Student: The target is an Lrp/AsnC ligand binding domain-containing protein from Candidatus Naiadarchaeales.

Target sequence: MISAYVLGKVEPNQEKKVVTGLKSIKGIKKAEITFGQYDFVAEVEAKDEIELKSILVDKVRLVSGIAATMTLIANNGRSA

Starting nanobody, numbered sequentially along the chain: QVQLQESGGGLVQPGGSLTLSCAASGYISGIVAIGWFRQAPGKENEGVAAIIITIGKITYADSVKGRFTISRDNAKDTVYLRMNSLKPEDTAIYYCASFVPTDDSDYAKIYWGQGTQVTVSS

Co-folded model of the target and the binder:
């Protein structure tokens, strides 16, 4: 099980539409509008890295109104 | 480019408290998120608490909500994890981790500390 946070920027006035679209994606645990350097955050759960990349590339990046994303993998890397 | 050094681990009785510290050095201005992970014997590494600096969001694992508090000092080079109401299940090596964007990936690079042992036992 892999957890990740996706931070994203959206096109003007697309915040609600983008967050609504994200919430409909299987694997998105939570999505919300944010303030600061990014406009939304989504919490993602996947069974493995292959599924995680599939969710990000095949689902999240296809949501209309997203301008850019940055992914923070929350529990990958240190396990031997 | 980021070095992290944890401290504050130790042995405590159930119900006790402990505060972990993580001192960051190097390219700390590039850190977009910083937090704590833990690994218990025979288990996968799991996220405990994090500060997503770029949006001002603090997150916690469900198992620690209401018991653990993450905070950051004014100089922004030290992150703390205050752990209250400790349980034997909290026994683990606790690692500090920082997330730094790279220009060759949509994924942030993770810099890890060396880990500090927390043992909750009577």
């Amino acid at each position: 099980m892999i957890s990740a946070y996706v931070l994203g920027k959206v096109e003007p006035n697309q915040e609600k539409k983008v967050v609504t679209g994200l919430k409909s994606i299987k694997g998105i645990k939570k999505a919300e509008i944010t303030f600061g350097q990014y406009d939304f955050v989504a919490e993602v759960e996947a069974k493995d890295e292959i599924e995680l990349k599939s969710i990000l590339v095949d689902k999240v990046r296809l949501v209309s109104g997203i301008a850019a994303t940055m992914t923070l993998i929350a529990n990958n890397g240190r396990s031997a | 480019q980021v070095q992290l050094q944890e401290s504050g681990g130790g042995l405590v009785q159930p119900g006790g408290s402990l505060t972990l510290s993580c001192a960051a050095s190097g390219y700390i201005s590039g850190i977009v998120a910083i937090g704590w992970f833990r690994q218990a014997p025979g288990k996968e590494n799991e996220g405990v608490a994090a500060i997503i600096i770029t949006i001002g969001k603090i997150t916690y694992a469900d198992s620690v909500k209401g018991r653990f508090t993450i905070s950051r000092d004014n100089a922004k080079d030290t992150v703390y994890l205050r752990m209250n109401s400790l349980k034997p299940e909290d026994t683990a090596i606790y690692y500090c981790a920082s997330f730094v964007p790279t220009d060759d990936s949509d994924y942030a690079k993770i810099y890890w500390g060396q880990g500090t042992q927390v043992t909750v036992s009577s």

All structures and effects on binding here are computed, not measured.

The first round is Phe99Trp, in the binder's CDR3. What happens?

Tutor: It is predicted to improve binding. Phenylalanine lies against the target's Leu72 and Ile73. Tryptophan keeps the Leu72 contact, reaches Ala74 and hydrogen-bonds to the backbone of Ile73, although the binder's Trp112 loses touch with target Arg78. The larger ring and its NH donor probably suit this strand, which offers both nonpolar surface and an available backbone. This design becomes the running best.

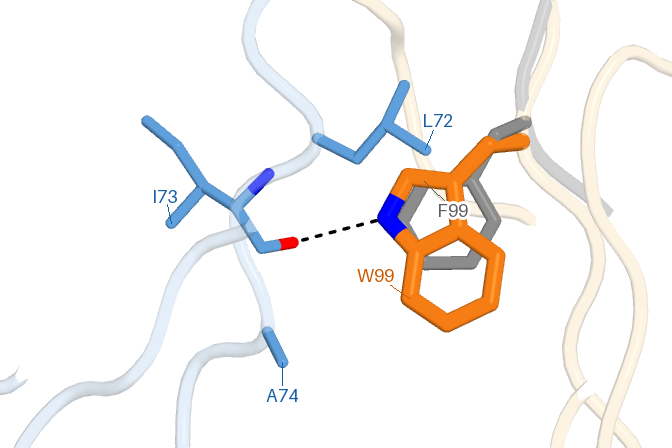
Phe99Trp beside target Leu72, Ile73 and Ala74, with the old side chain gray, the new one orange and target residues blue. Each close-up shows one of several predicted models, with close polar atoms joined by dashes; the description keeps to bonds found in a majority of the models.

Student: What about Val32Thr, in CDR1?

Tutor: Predicted binding stays about the same. Valine only grazes the target's Leu72, while threonine, similar in shape but carrying a hydroxyl, rests against it. The closer contact brings no evident benefit, so the running best keeps valine.

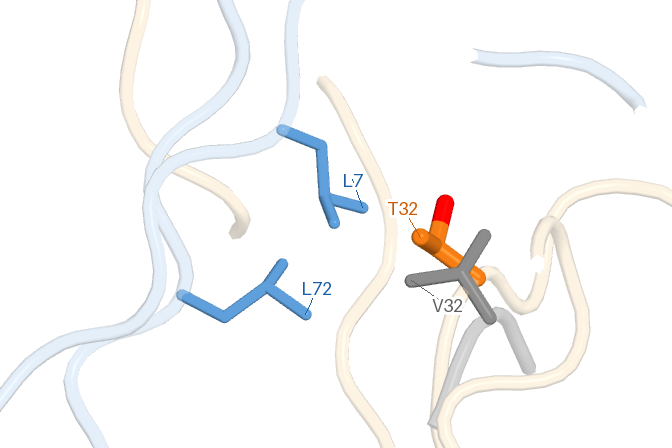
Val32Thr with target Leu7 and Leu72.

Student: And Tyr107Arg, in CDR3?

Tutor: The prediction hardly moves, and tyrosine stays. Its ring touches the target's Leu56, Thr71 and Ile73, whereas arginine retains only Ile73. That suggests the other two side-chain contacts are dispensable.

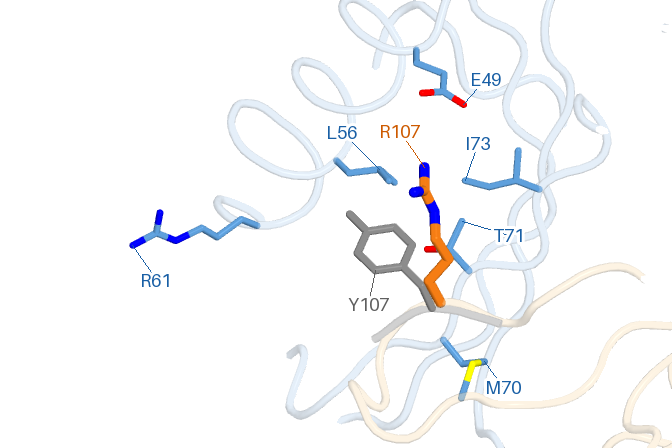
Tyr107Arg with target residues including Leu56, Thr71 and Ile73.

Student: How does Ile55Val, in CDR2, fare?

Tutor: This substitution is predicted to boost binding. Isoleucine contacts the target's Thr34, Tyr38 and Val41, and valine, one carbon smaller, keeps the first two. Elsewhere, binder Val32 settles against target Leu72, binder Ala50 meets target Tyr5, and binder Glu44 hydrogen-bonds to the backbone of target Met1. Perhaps the smaller side chain lets the whole nanobody seat better. Val55 joins Trp99 in the running best.

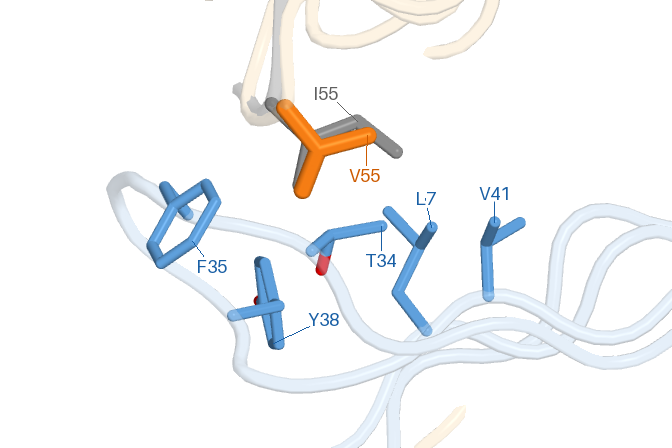
Ile55Val with target residues including Thr34, Tyr38 and Val41.

Student: What does Thr54Val do next door?

Tutor: It leaves predicted binding essentially unchanged. Threonine touches the target's Gln37 and Tyr38, with a backbone-to-backbone hydrogen bond to Gln37. Valine keeps only Tyr38, while other parts of the binder pick up target Leu56, Met70 and Asn76 and let go of Arg78. These shifts may cancel out. Threonine is retained.

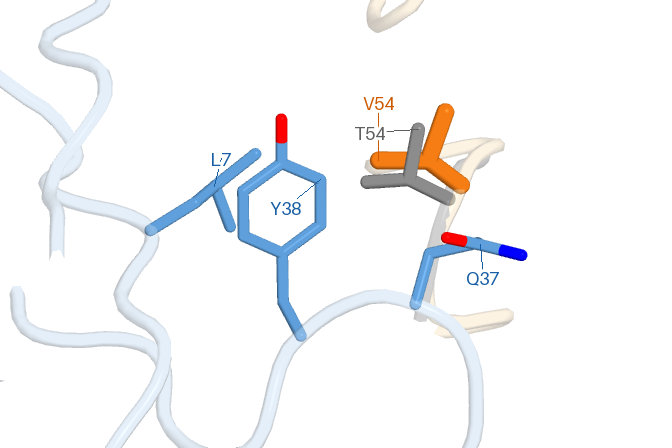
Thr54Val with target Leu7, Gln37 and Tyr38.

Student: Back in CDR3, what comes of Ala108Gln?

Tutor: It is predicted to impair binding severely. Alanine's backbone hydrogen-bonds to the backbone of the target's Thr71. With glutamine, the nanobody has no reliably modelled position on the target, so there are no new contacts to examine. A plausible inference is that backbones this close leave too little room for a long side chain. Ala108 stays.

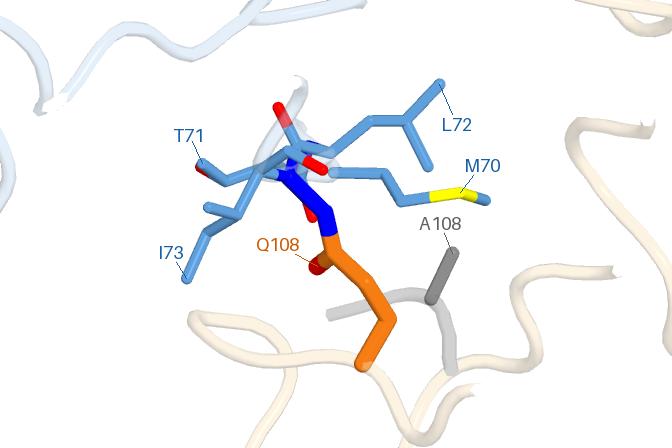
Ala108Gln with target Met70, Thr71, Leu72 and Ile73.

Student: What is the result of Trp99Leu?

Tutor: Leucine is predicted to diminish binding sharply. In the running best, tryptophan covers the target's Leu72, Ile73 and Ala74 and hydrogen-bonds to the Ile73 backbone. With leucine, the complex cannot be modelled with confidence. Since phenylalanine supports an interface without that hydrogen bond, the loss of a broad, flat ring is the likelier problem. The substitution is dropped.

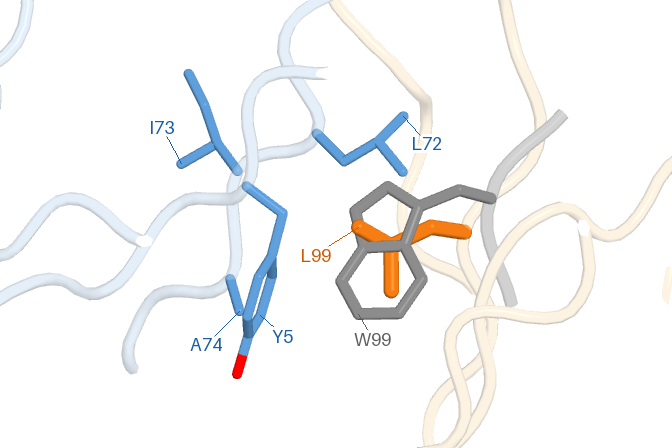
Trp99Leu with target Tyr5, Leu72, Ile73 and Ala74.

Student: And Trp99Asn at the same position?

Tutor: That too is predicted to impair binding greatly, and again no dependable arrangement emerges. Asparagine can donate a hydrogen bond, but it is small and polar, and presumably cannot cover the target's Leu72 to Ala74 as a ring does. Across the four residues tried, only the aromatics give a credible interface. Trp99 remains.

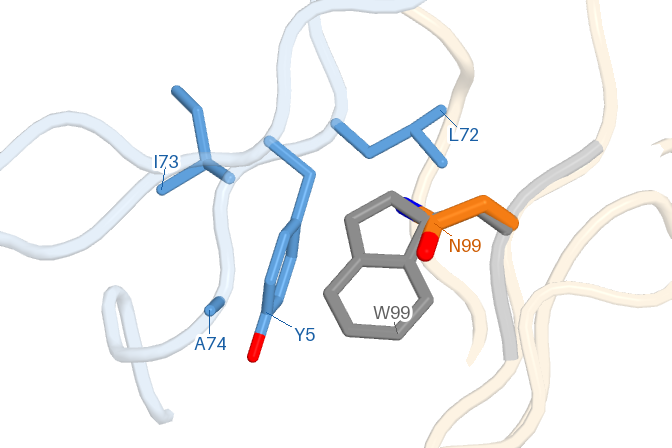
Trp99Asn with target Tyr5, Leu72, Ile73 and Ala74.

Student: What happens with Lys57Leu, in CDR2?

Tutor: No real change in binding is predicted. Lysine lies against the target's Glu32 and Thr34 and forms a salt bridge with Glu32. Leucine gives up the bridge and Thr34, but still touches Glu32 and adds Val41. Nonpolar contact may compensate for the charge pair, or the pair may contribute little. The running best keeps lysine for this round.

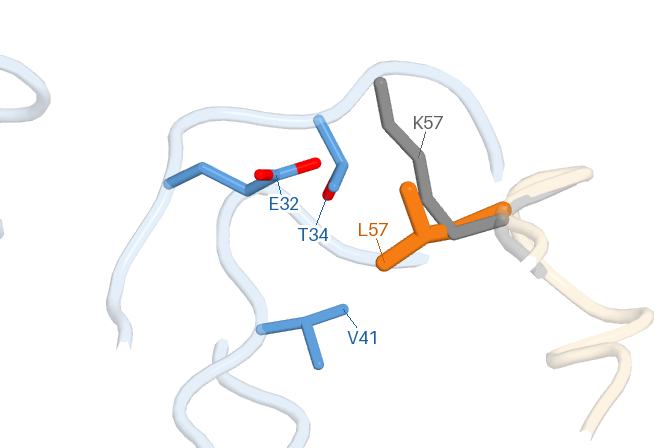
Lys57Leu with target Glu32, Thr34 and Val41.

Student: How about Ile52Val, also in CDR2?

Tutor: Shortening this side chain is predicted to diminish binding. Isoleucine spans the target's Tyr5 and Leu7, while valine reaches only Leu7. The hydrogen bond from binder Glu44 to target Met1 also disappears. The extra carbon seems necessary to fill the space against this strand, so isoleucine stays.

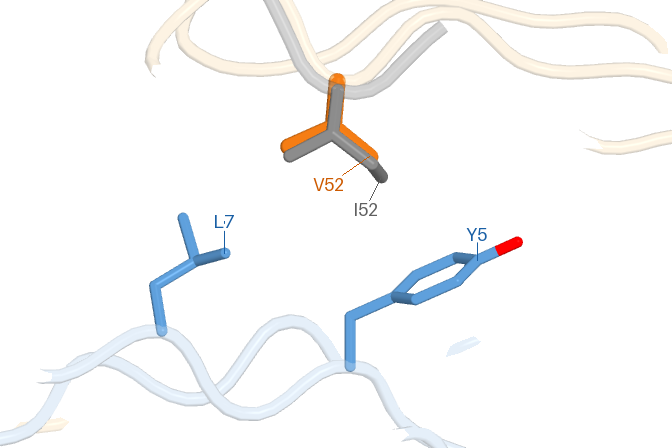
Ile52Val with target Tyr5 and Leu7.

Student: What does Tyr107Trp give?

Tutor: It is predicted to impair binding and is not kept. In the running best, tyrosine touches the target's Thr71 and Ile73. Tryptophan holds both and adds Leu56 on a helix, while binder Lys57 loses target Thr34. These contacts do not readily explain the decline, though the bulkier ring may be awkward to accommodate.

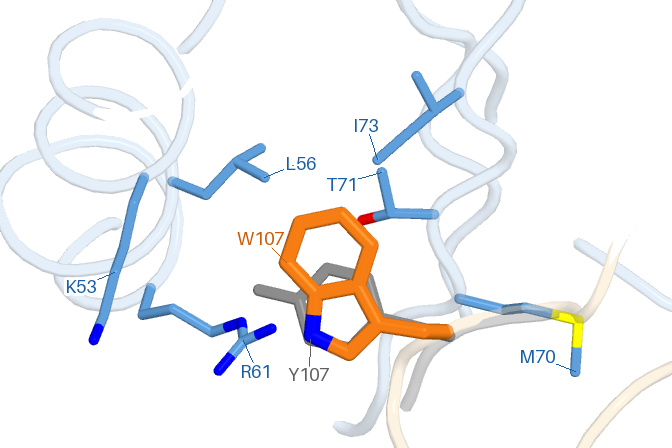
Tyr107Trp with target residues including Leu56, Thr71 and Ile73.

Student: And Lys57Tyr, in CDR2?

Tutor: Tyrosine is predicted to boost binding. Lysine's salt bridge with the target's Glu32 and its contact with Thr34 give way to a ring lying across Glu32, Val41 and Glu43, with a hydrogen bond to Glu43. Binder Thr59 also gains contact with Glu43, while binder Thr54 loses its backbone bond to target Gln37. Leucine reaches Val41 without a predicted gain, so the advantage probably comes from the broader ring and the link to Glu43. Tyr57 enters the running best.

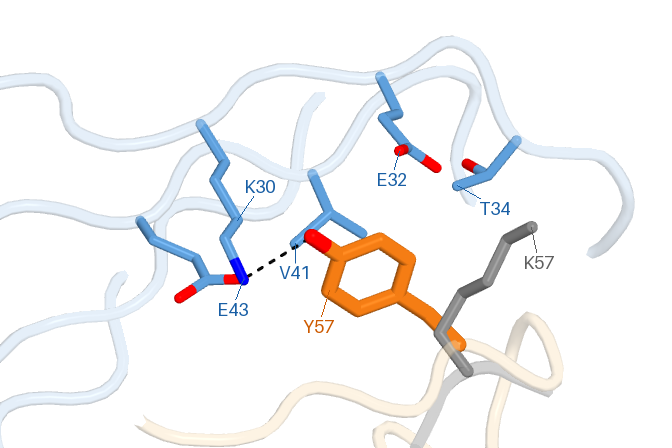
Lys57Tyr with target residues including Glu32, Val41 and Glu43.

Student: Returning to CDR1, how does Val32Leu do?

Tutor: Binding is predicted to hold level. Valine touches the target's Leu72, and leucine extends to Met70 as well. However, binder Pro101 loses its own contact with Met70, so one residue may simply replace another there. Valine is kept.

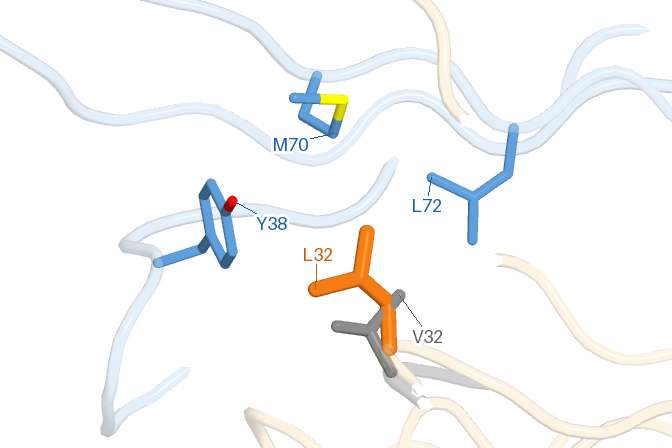
Val32Leu with target Tyr38, Met70 and Leu72.

Student: What about Ser105Asp, in CDR3?

Tutor: It makes no appreciable difference to predicted binding. Serine just brushes the target's Met70, and aspartate brushes Thr69 and Met70. The new charge finds no partner at this fringe of the interface, and serine stays.

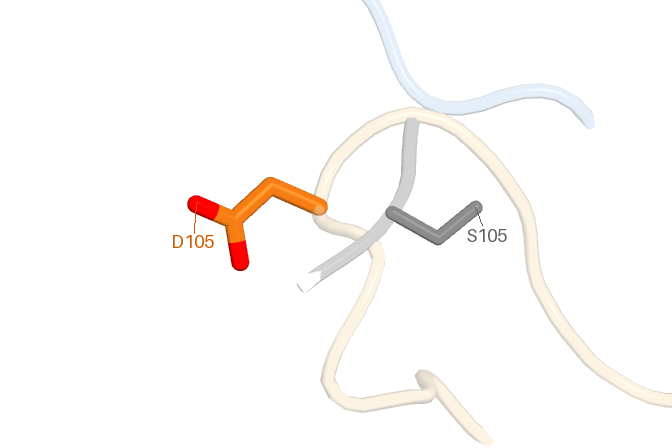
Ser105Asp, with no target residue near enough to draw.

Student: And Gly30Ser, in CDR1?

Tutor: The predicted effect is neutral. Neither residue makes lasting contact with the target, so the added hydroxyl apparently has nothing to engage. The running best is unchanged.

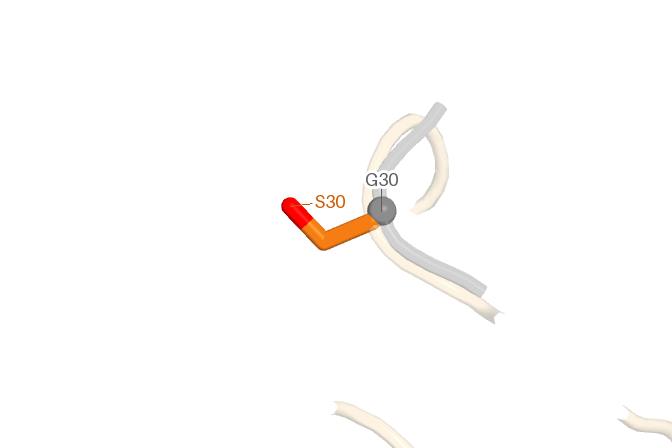
Gly30Ser, with no target residue within drawing range.

Student: What follows from Tyr107Glu, in CDR3?

Tutor: Predicted binding is much as before, so tyrosine remains. Glutamate loses the ring's contact with the target's Thr71, keeps Ile73 and forms a salt bridge with Lys53. Since arginine is also tolerated, this position seems to have no strong charge preference.

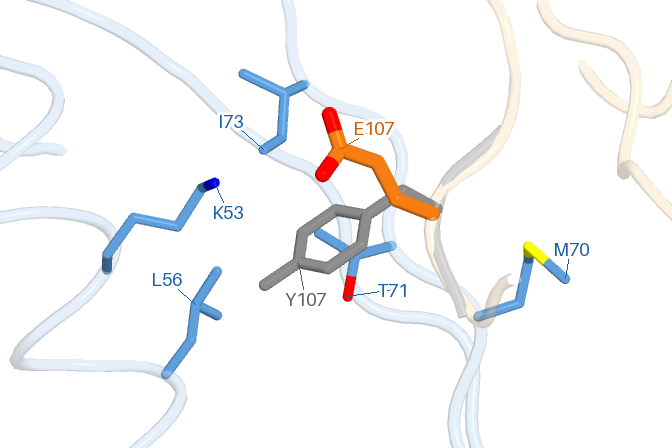
Tyr107Glu with target residues including Lys53, Thr71 and Ile73.

Student: How does Ala108Gly turn out?

Tutor: It is predicted neither to improve nor to impair binding. Glycine preserves the backbone hydrogen bond to the target's Thr71, though binder Pro101 slips off target Met70. Set beside glutamine, this suggests that the position contributes through its backbone and needs a small residue. Alanine stays.

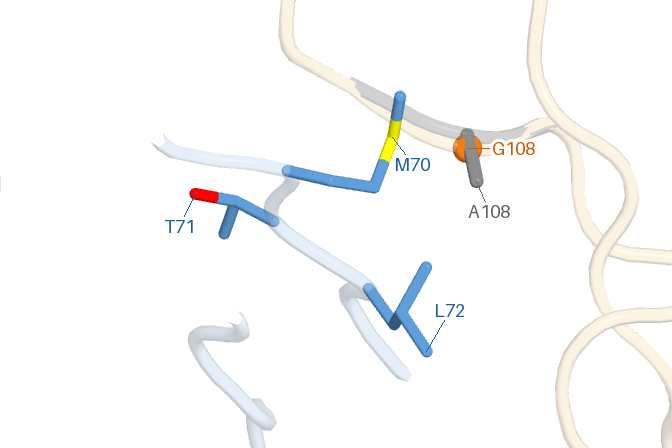
Ala108Gly with target Met70, Thr71 and Leu72.

Student: Which design is best overall?

Tutor: The one combining Ile55Val, Lys57Tyr and Phe99Trp. It is predicted to improve binding greatly over the starting nanobody, and its interface is modelled with confidence.

Final sequence: QVQLQESGGGLVQPGGSLTLSCAASGYISGIVAIGWFRQAPGKENEGVAAIIITVGYITYADSVKGRFTISRDNAKDTVYLRMNSLKPEDTAIYYCASWVPTDDSDYAKIYWGQGTQVTVSS

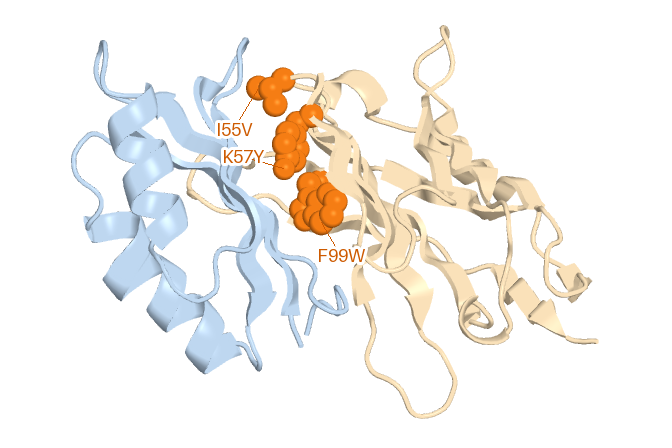
The whole final complex, with the target pale blue, the binder pale orange and the side chains that differ from the start as orange spheres.

Student: So what does this target want from a binder?

Tutor: The predictions favor a CDR3 that lies along the target's strand from Met70 to Ile73. The backbones of binder Asp106 and Ala108 hydrogen-bond to target Thr71, and position 108 is best kept small, as alanine or glycine. Binder position 99 needs a large aromatic, preferably tryptophan, which in the final design touches target Tyr5, Leu72, Ile73 and Ala74 and bonds to the Ile73 backbone.

In CDR2, they favor carefully sized side chains: isoleucine at 52 to span target Tyr5 and Leu7, the smaller valine at 55 against target Thr34 and Tyr38, and tyrosine at 57 to cover target Glu32 and Val41 and hydrogen-bond to Glu43.

Binder positions 30, 32, 54 and 105 tolerate the substitutions tried, and 107 accepts either charge, but none offers a predicted gain. The changes to avoid are leucine or asparagine at 99, glutamine at 108, valine at 52 and tryptophan at 107. On this surface, an extra contact or salt bridge does not by itself mean stronger predicted binding.